The target is a polyketide cyclase/dehydrase from Actinomycetes.

Target sequence: MASIRHEIVIDASPDHIWDVLRDVGAVHERLLPGRVTATRIEGDQRFLTFPDGHVIRELIVAIDDDARRLAYSVVEGSRPPLTHHHASFEVLARGDGTGRLIWTTDVLPHALAAEIRIRVERGAAEMKQTIEAAAGGRAAG

Starting minibinder: MKVKDMSSDERWNLARELVLEAAREYIKKEGSDDVDEEDFKEYAKEFAESRGYPSEDVNDEFFDPIFFDMGFEDIIKLVADQVLPDYRRR

Co-folded model of the target and the binder:
């Protein structure tokens, strides 16, 4: 099983970062508006729609406000096809008022891990940009 | 099988395979990760044609989802890490 751990600093409070992540129905608006066009929640499932109409179905496994941790699995629609895709976000305080986002992603087959890591890194950068813009309208650095 | 008869997933998977294989060939031949995006996109279409796909089937619209999903620079980075020794990635 391949495991990808990616972390980034987001210039926003840990509580604000977490508020965005825990708002699981608002991915297309608050988290990845340049990538996801619609989000639908149906019980513990999250459906993400992309510009070409493709849909990914996810199972929300845990929302832990005390740990600022969200866990989910991609259960249908992965591109490329994966036989396993479980992931989590965790938000840690940095001591200077900003937060650290840790995105852990476990995938099979192992041969696809490098490709998935790059998409995780791109997604994290996009999430950072969106969250920071909403938190204070900060100028791009 | 004709591209027009493929499902959306089949087309995506084919485009991915063609892009990655074309990138491996291009970067290995050039010996460098300094790749012009427009030159590579044209190369990928020619590469697909050499594999027997009509040009009207392997056009920009066919490949665009791959570049949106994976990103041009990220594709080059992924492939260069695989095919270039002591690759200059930081």
């Amino acid at each position: 099983m391949a495991s990808i751990r990616h972390e980034i600093v987001i210039d926003a409070s840990p509580d604000h970062i977490w508020d965005v992540l825990r708002d699981v129905g608002a991915v297309h608006e608050r988290l990845l508006p340049g990538r996801v066009t619609a989000t639908r929640i149906e019980g513990d499932q999250r459906f993400l729609t992309f510009p070409d109409g493709h849909v990914i179905r996810e199972l929300i496994v845990a929302i832990d406000d005390d740990a600022r941790r969200l866990a989910y699995s991609v259960v249908e629609g992965s591109r490329p096809p994966l036989t396993h895709h479980h992931a989590s976000f965790e938000v840690l305080a940095r001591g200077d008022g900003t937060g650290r986002l840790i995105w852990t992603t476990d995938v099979l087959p192992h041969a696809l891990a490098a490709e998935i890591r790059i998409r995780v890194e791109r997604g994290a950068a996009e999430m950072k940009q969106t969250i920071e813009a909403a938190a204070g309208g900060r100028a791009a650095g | 099988m004709k591209v027009k008869d493929m499902s959306s997933d089949e087309r995506w998977n084919l485009a991915r395979e063609l892009v990655l294989e074309a990138a491996r060939e291009y970067i290995k031949k050039e010996g460098s990760d300094d790749v012009d995006e427009e030159d590579f996109k044209e190369y990928a279409k020619e590469f697909a044609e050499s594999r027997g796909y009509p040009s009207e089937d392997v056009n920009d619209e066919f490949f665009d989802p791959i570049f949106f999903d994976m990103g041009f620079e990220d594709i080059i980075k992924l492939v260069a890490d695989q095919v270039l020794p002591d690759y200059r990635r930081r």

Every structure and every effect on binding below is a computed prediction, plausible perhaps, but never measured.

## Mutant 1

Problem: Binder Gly71, in a loop, only grazes target Arg122. What does tyrosine in place of Gly71 do?

Solution: The mutant ranks higher than the start and becomes the incumbent, the design to beat. Tyr71 rests against Arg122, probably supplying a contact surface that glycine lacks.

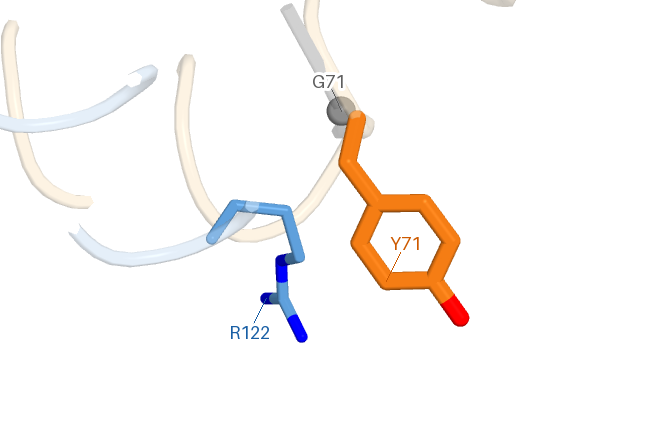
Tyrosine (orange) in place of Gly71 (gray), with target Arg122 in blue. In every panel, a dashed line is a polar contact in that particular model; the text counts only contacts that most of the models share.

## Mutant 2

Problem: Binder Arg16, in helix 1, lies against target Pro80 and salt-bridges target Glu115, which the binder's loop residue Met70 also touches. What follows from asparagine in place of Arg16 and aspartate in place of Met70?

Solution: The modelled interaction gets much weaker. The binder shifts, Asn16 hydrogen-bonds to Glu115, Asp70 pairs with target Arg35, and binder Tyr71 leaves target Arg122. Lost packing may outweigh the new bonds.

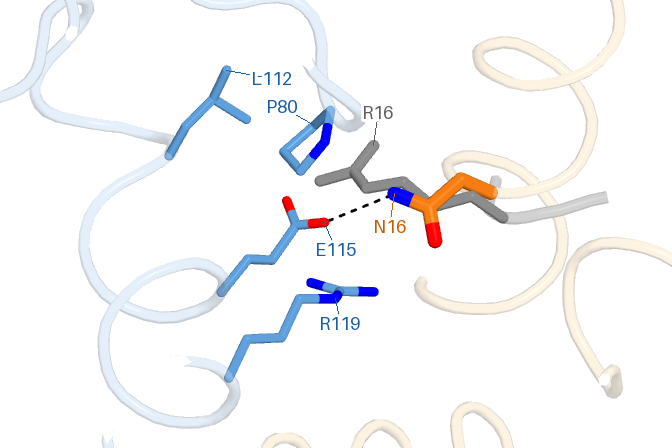
Asparagine in place of Arg16, with target Pro80, Glu115 and Arg119.

## Mutant 3

Problem: Binder Asp9 and Arg16 form salt bridges with target Arg79 and Glu115, respectively. How do serine in place of Asp9 and methionine in place of Arg16 fare?

Solution: They rank far lower. Met16 touches Glu115 but not target Pro80. Losing both bridges likely hurts, although binder Asp69 now pairs with Arg79.

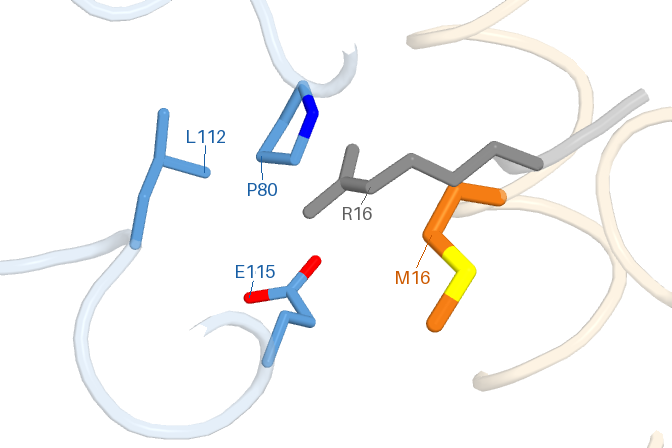
Methionine in place of Arg16, with target Pro80, Leu112 and Glu115.

## Mutant 4

Problem: Binder Arg16 and Met70 both meet target Glu115. What about valine in place of Arg16 and glutamate in place of Met70?

Solution: This mutant badly underperforms the incumbent in silico. Its placement on the target is too uncertain for contacts to explain why.

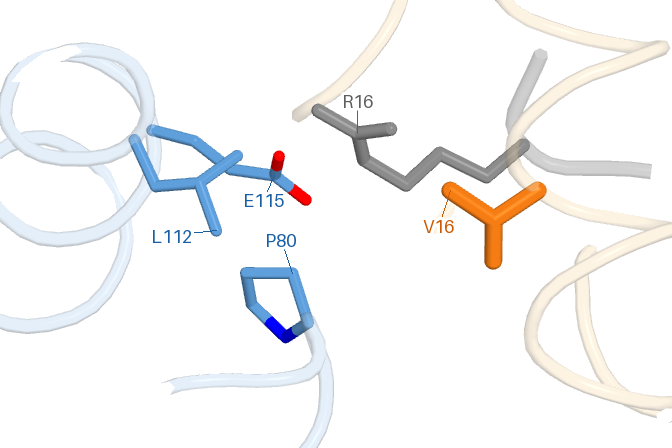
Valine in place of Arg16, with target Pro80, Leu112 and Glu115.

## Mutant 5

Problem: In binder helix 1, Asn13 touches target Pro81, while Arg16 meets target Pro80 and Glu115. Do isoleucine in place of Asn13 and tyrosine in place of Arg16 help?

Solution: The pair is expected to reduce affinity sharply. Ile13 keeps the Pro81 contact, and Tyr16 hydrogen-bonds to Glu115 but misses Pro80. Binder Lys77 and Leu78 lose contacts, suggesting that the swaps unsettle helix 4.

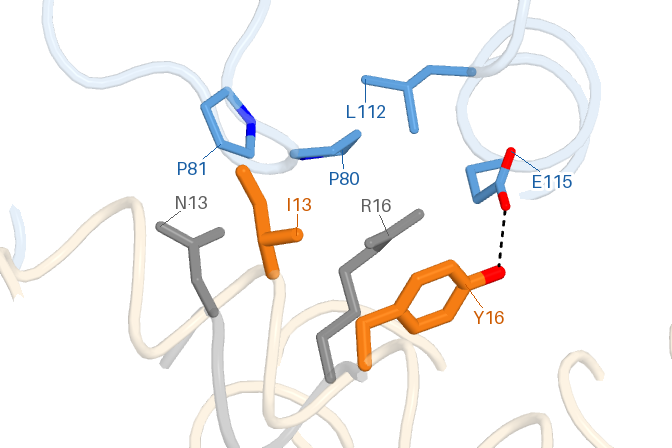
Isoleucine in place of Asn13 and tyrosine in place of Arg16, with target Pro80, Pro81 and Glu115.

## Mutant 6

Problem: Trp12, in binder helix 1, leans on target Arg79 and Pro80. What happens with glutamate in place of Trp12?

Solution: The mutant is predicted to bind far more weakly. Glu12 takes over binder Asp9's bridge to Arg79 but sits near the negative target Asp52. Repulsion and the missing ring probably cost more than new salt bridges elsewhere return.

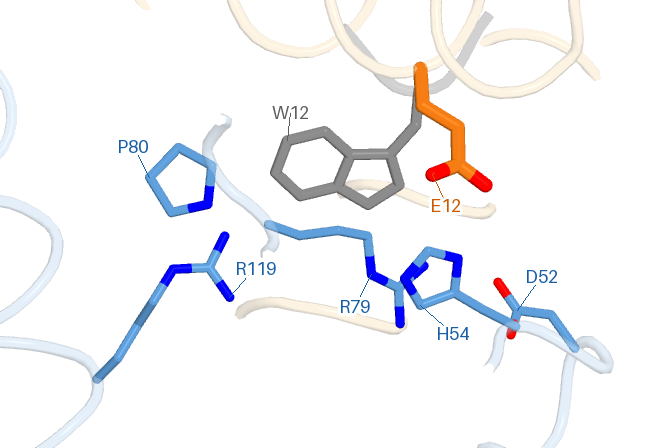
Glutamate in place of Trp12, with target Asp52, Arg79 and Pro80.

## Mutant 7

Problem: Binder Trp12 contacts target Arg79 and Pro80, and binder Met70 contacts target Glu115. What if glutamate in place of Trp12 comes with asparagine in place of Met70?

Solution: The result again ranks far below the incumbent. No reliable binding arrangement emerges, but Glu12 was costly alone and is the likelier cause.

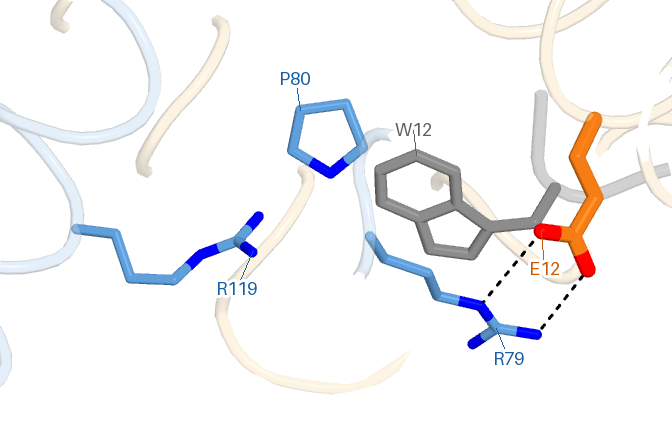
Glutamate in place of Trp12, with target Arg79, Pro80 and Arg119.

## Mutant 8

Problem: Binder Arg16 rests on target Pro80 and pairs its charge with target Glu115. How does histidine in place of Arg16 compare?

Solution: It outperforms arginine in silico and joins Tyr71 in the incumbent. His16 touches both target residues and hydrogen-bonds to Glu115. A salt bridge seems unnecessary if a compact side chain offers both packing and a polar bond.

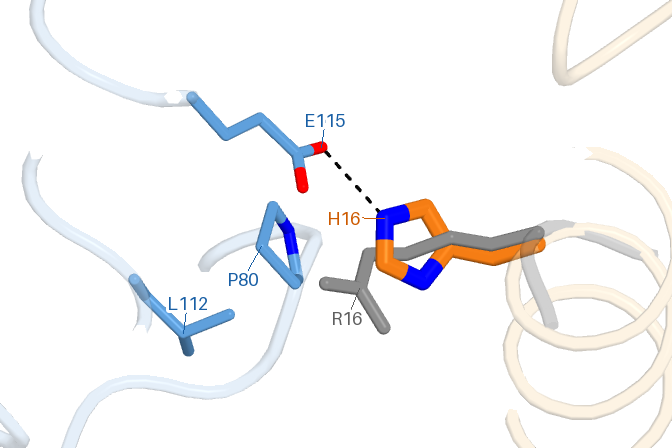
Histidine in place of Arg16, with target Pro80, Leu112 and Glu115.

## Mutant 9

Problem: Binder Ser8 hydrogen-bonds to target Arg79. Phe68, in binder helix 3, touches target Pro51 and has a backbone hydrogen bond with target Arg35. What do tryptophan in place of Ser8 and tryptophan in place of Phe68 do?

Solution: The modelled interaction gets weaker. Trp8 merely brushes Arg79, and Trp68 settles against target Asp52. Both hydrogen bonds vanish, and added bulk apparently cannot compensate.

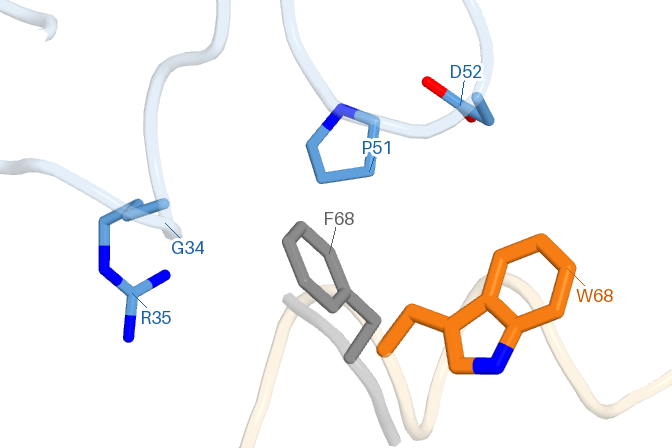
Tryptophan in place of Phe68, with target Arg35, Pro51 and Asp52.

## Mutant 10

Problem: Lys77, in binder helix 4, lies along target Ile118 and salt-bridges target Glu121. Does arginine in place of Lys77 matter?

Solution: The ranking hardly moves, so the incumbent stays. Arg77 makes the same contacts, presumably because both residues have a long stem and a positive tip.

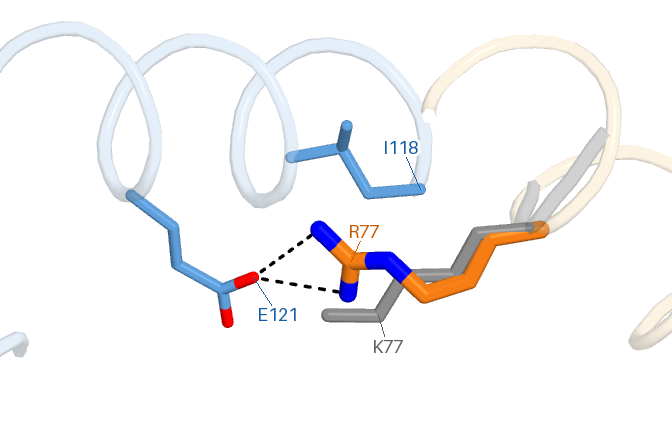
Arginine in place of Lys77, with target Ile118 and Glu121.

## Mutant 11

Problem: Glu73, in binder helix 4, just reaches target Arg122. What comes of aspartate in place of Glu73?

Solution: Predicted affinity is about the same, and Glu73 remains. The shorter Asp73 has no lasting target contact, but there was probably little to lose.

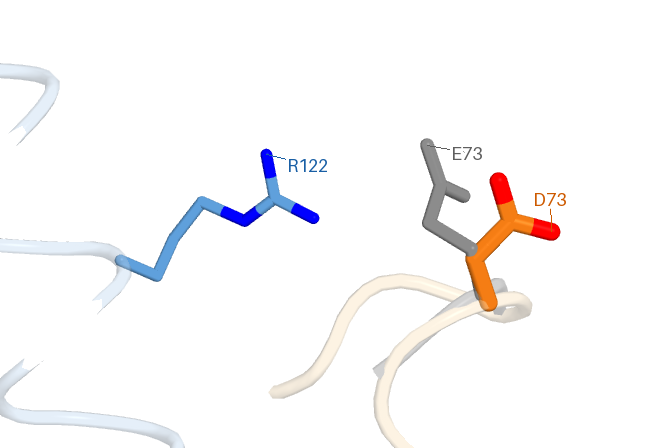
Aspartate in place of Glu73, with target Arg122.

## Mutant 12

Problem: Binder Asp9 pairs with target Arg79, and binder Phe68 meets target Arg35 and Pro51. How do histidine in place of Asp9 and tyrosine in place of Phe68 fare?

Solution: The mutant ranks lower. His9 finds no stable partner, Tyr68 only skims Arg35, and binder Asn13 and His16 leave target Pro81 and Pro80. Losing the bridge may loosen helix 1, though neither swap is tested alone.

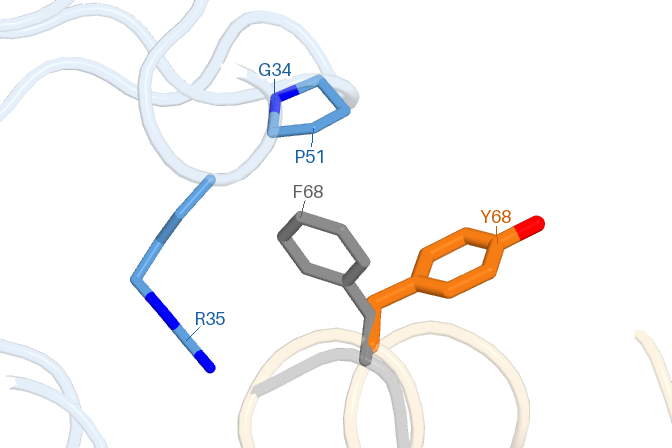
Tyrosine in place of Phe68, with target Gly34, Arg35 and Pro51.

## Mutant 13

Problem: Binder Lys77 engages target Ile118 and Glu121. What does phenylalanine in place of Lys77 change?

Solution: The swap is expected to reduce affinity. The ring still touches Ile118 but cannot pair with Glu121, suggesting that positive charge matters here.

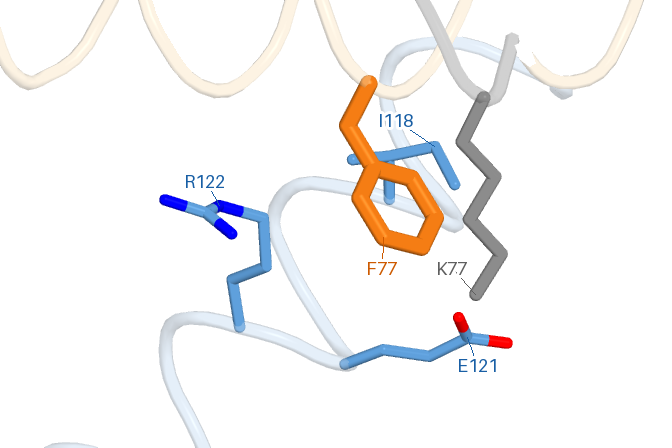
Phenylalanine in place of Lys77, with target Ile118, Glu121 and Arg122.

## Mutant 14

Problem: Binder His16 contacts target Pro80 and Glu115, while Asp69, in binder helix 3, brushes target Arg35, Arg79 and Arg119. What about tyrosine in place of His16 and asparagine in place of Asp69?

Solution: Much weaker binding is predicted. Asn69 leans on Arg79, while binder Phe68 and Tyr71 lose hydrogen bonds to target Arg35 and Glu126. Tyr16 again bonds to Glu115 but misses Pro80, a plausible contributor.

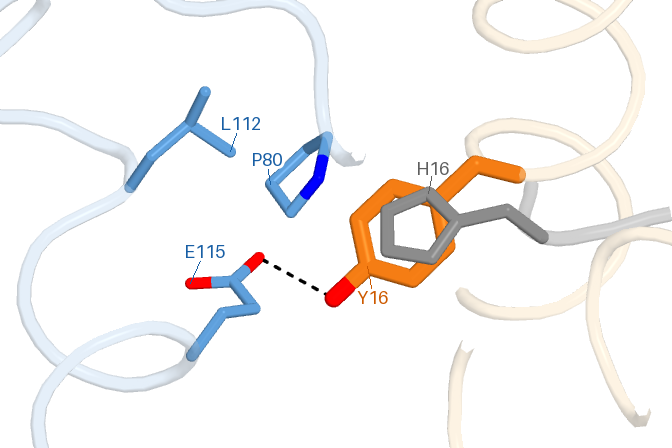
Tyrosine in place of His16, with target Pro80, Leu112 and Glu115.

## Mutant 15

Problem: Binder His16 sits against target Pro80 and Glu115, hydrogen-bonding to the latter. How does phenylalanine in place of His16 perform?

Solution: It ranks far lower. Phe16 touches both residues but cannot form the hydrogen bond, so packing alone seems insufficient. Binder Met70 also loses Glu115, and binder Lys77 its bridge to target Glu121.

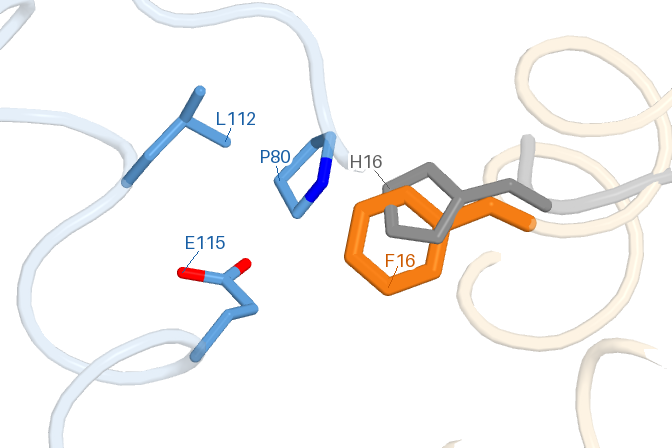
Phenylalanine in place of His16, with target Pro80, Leu112 and Glu115.

## Mutant 16

Problem: Binder Phe68 meets target Arg35 and Pro51, and binder Lys77 meets target Ile118 and Glu121. What results from aspartate in place of Phe68 and arginine in place of Lys77?

Solution: The modelled interaction gets stronger, and both swaps are kept. Arg77 preserves lysine's contacts, Asp68 has no persistent target partner, and binder Asp69 gains a salt bridge to target Arg119. Since Arg77 alone changed little, Asp68 probably drives the gain, perhaps by letting its neighbour reposition.

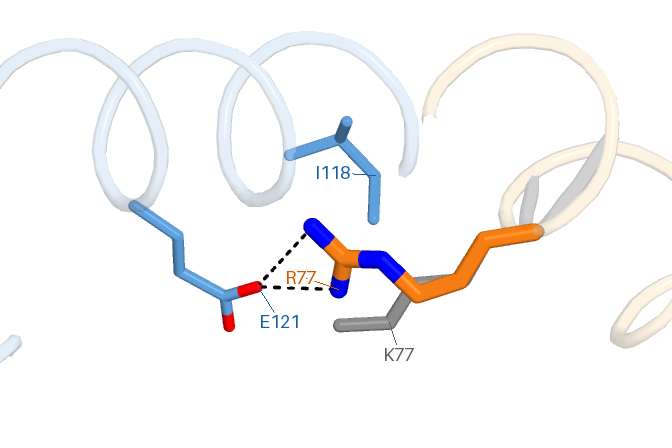
Arginine in place of Lys77, with target Ile118 and Glu121.

## What the predictions favor

Mutant 16 is the best design and ranks far above the start. It carries Tyr71, His16, Asp68 and Arg77.

Final sequence: MKVKDMSSDERWNLAHELVLEAAREYIKKEGSDDVDEEDFKEYAKEFAESRGYPSEDVNDEFFDPIFDDMYFEDIIRLVADQVLPDYRRR

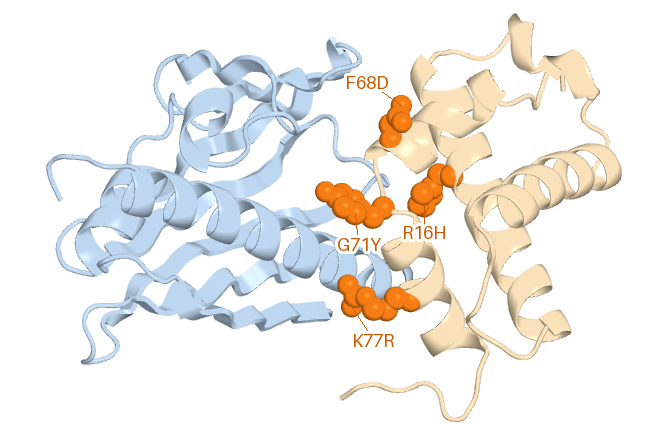
The final complex, with the target pale blue, the binder pale orange and the changed side chains as orange spheres.

In binder helix 1, the predictions favor an acid at position 9 for target Arg79, tryptophan at 12 against target Arg79 and Pro80, and a residue at 16 that both touches Pro80 and makes a polar bond to target Glu115. Histidine does this best among the residues tried.

Along the target's helix, they favor tyrosine at binder position 71, meeting target Arg122 and Glu126, and a long positive side chain at 77 for target Ile118 and Glu121. The final model also sets binder Met70 and Leu78 against this helix, and pairs binder Asp69 with target Arg119 and binder Glu73 and Asp74 with target Arg122. Binder position 68 needs no ring.

The predictions argue against glutamate at binder position 12, phenylalanine at 77, and any residue at 16 that gives up either the proline contact or the polar bond.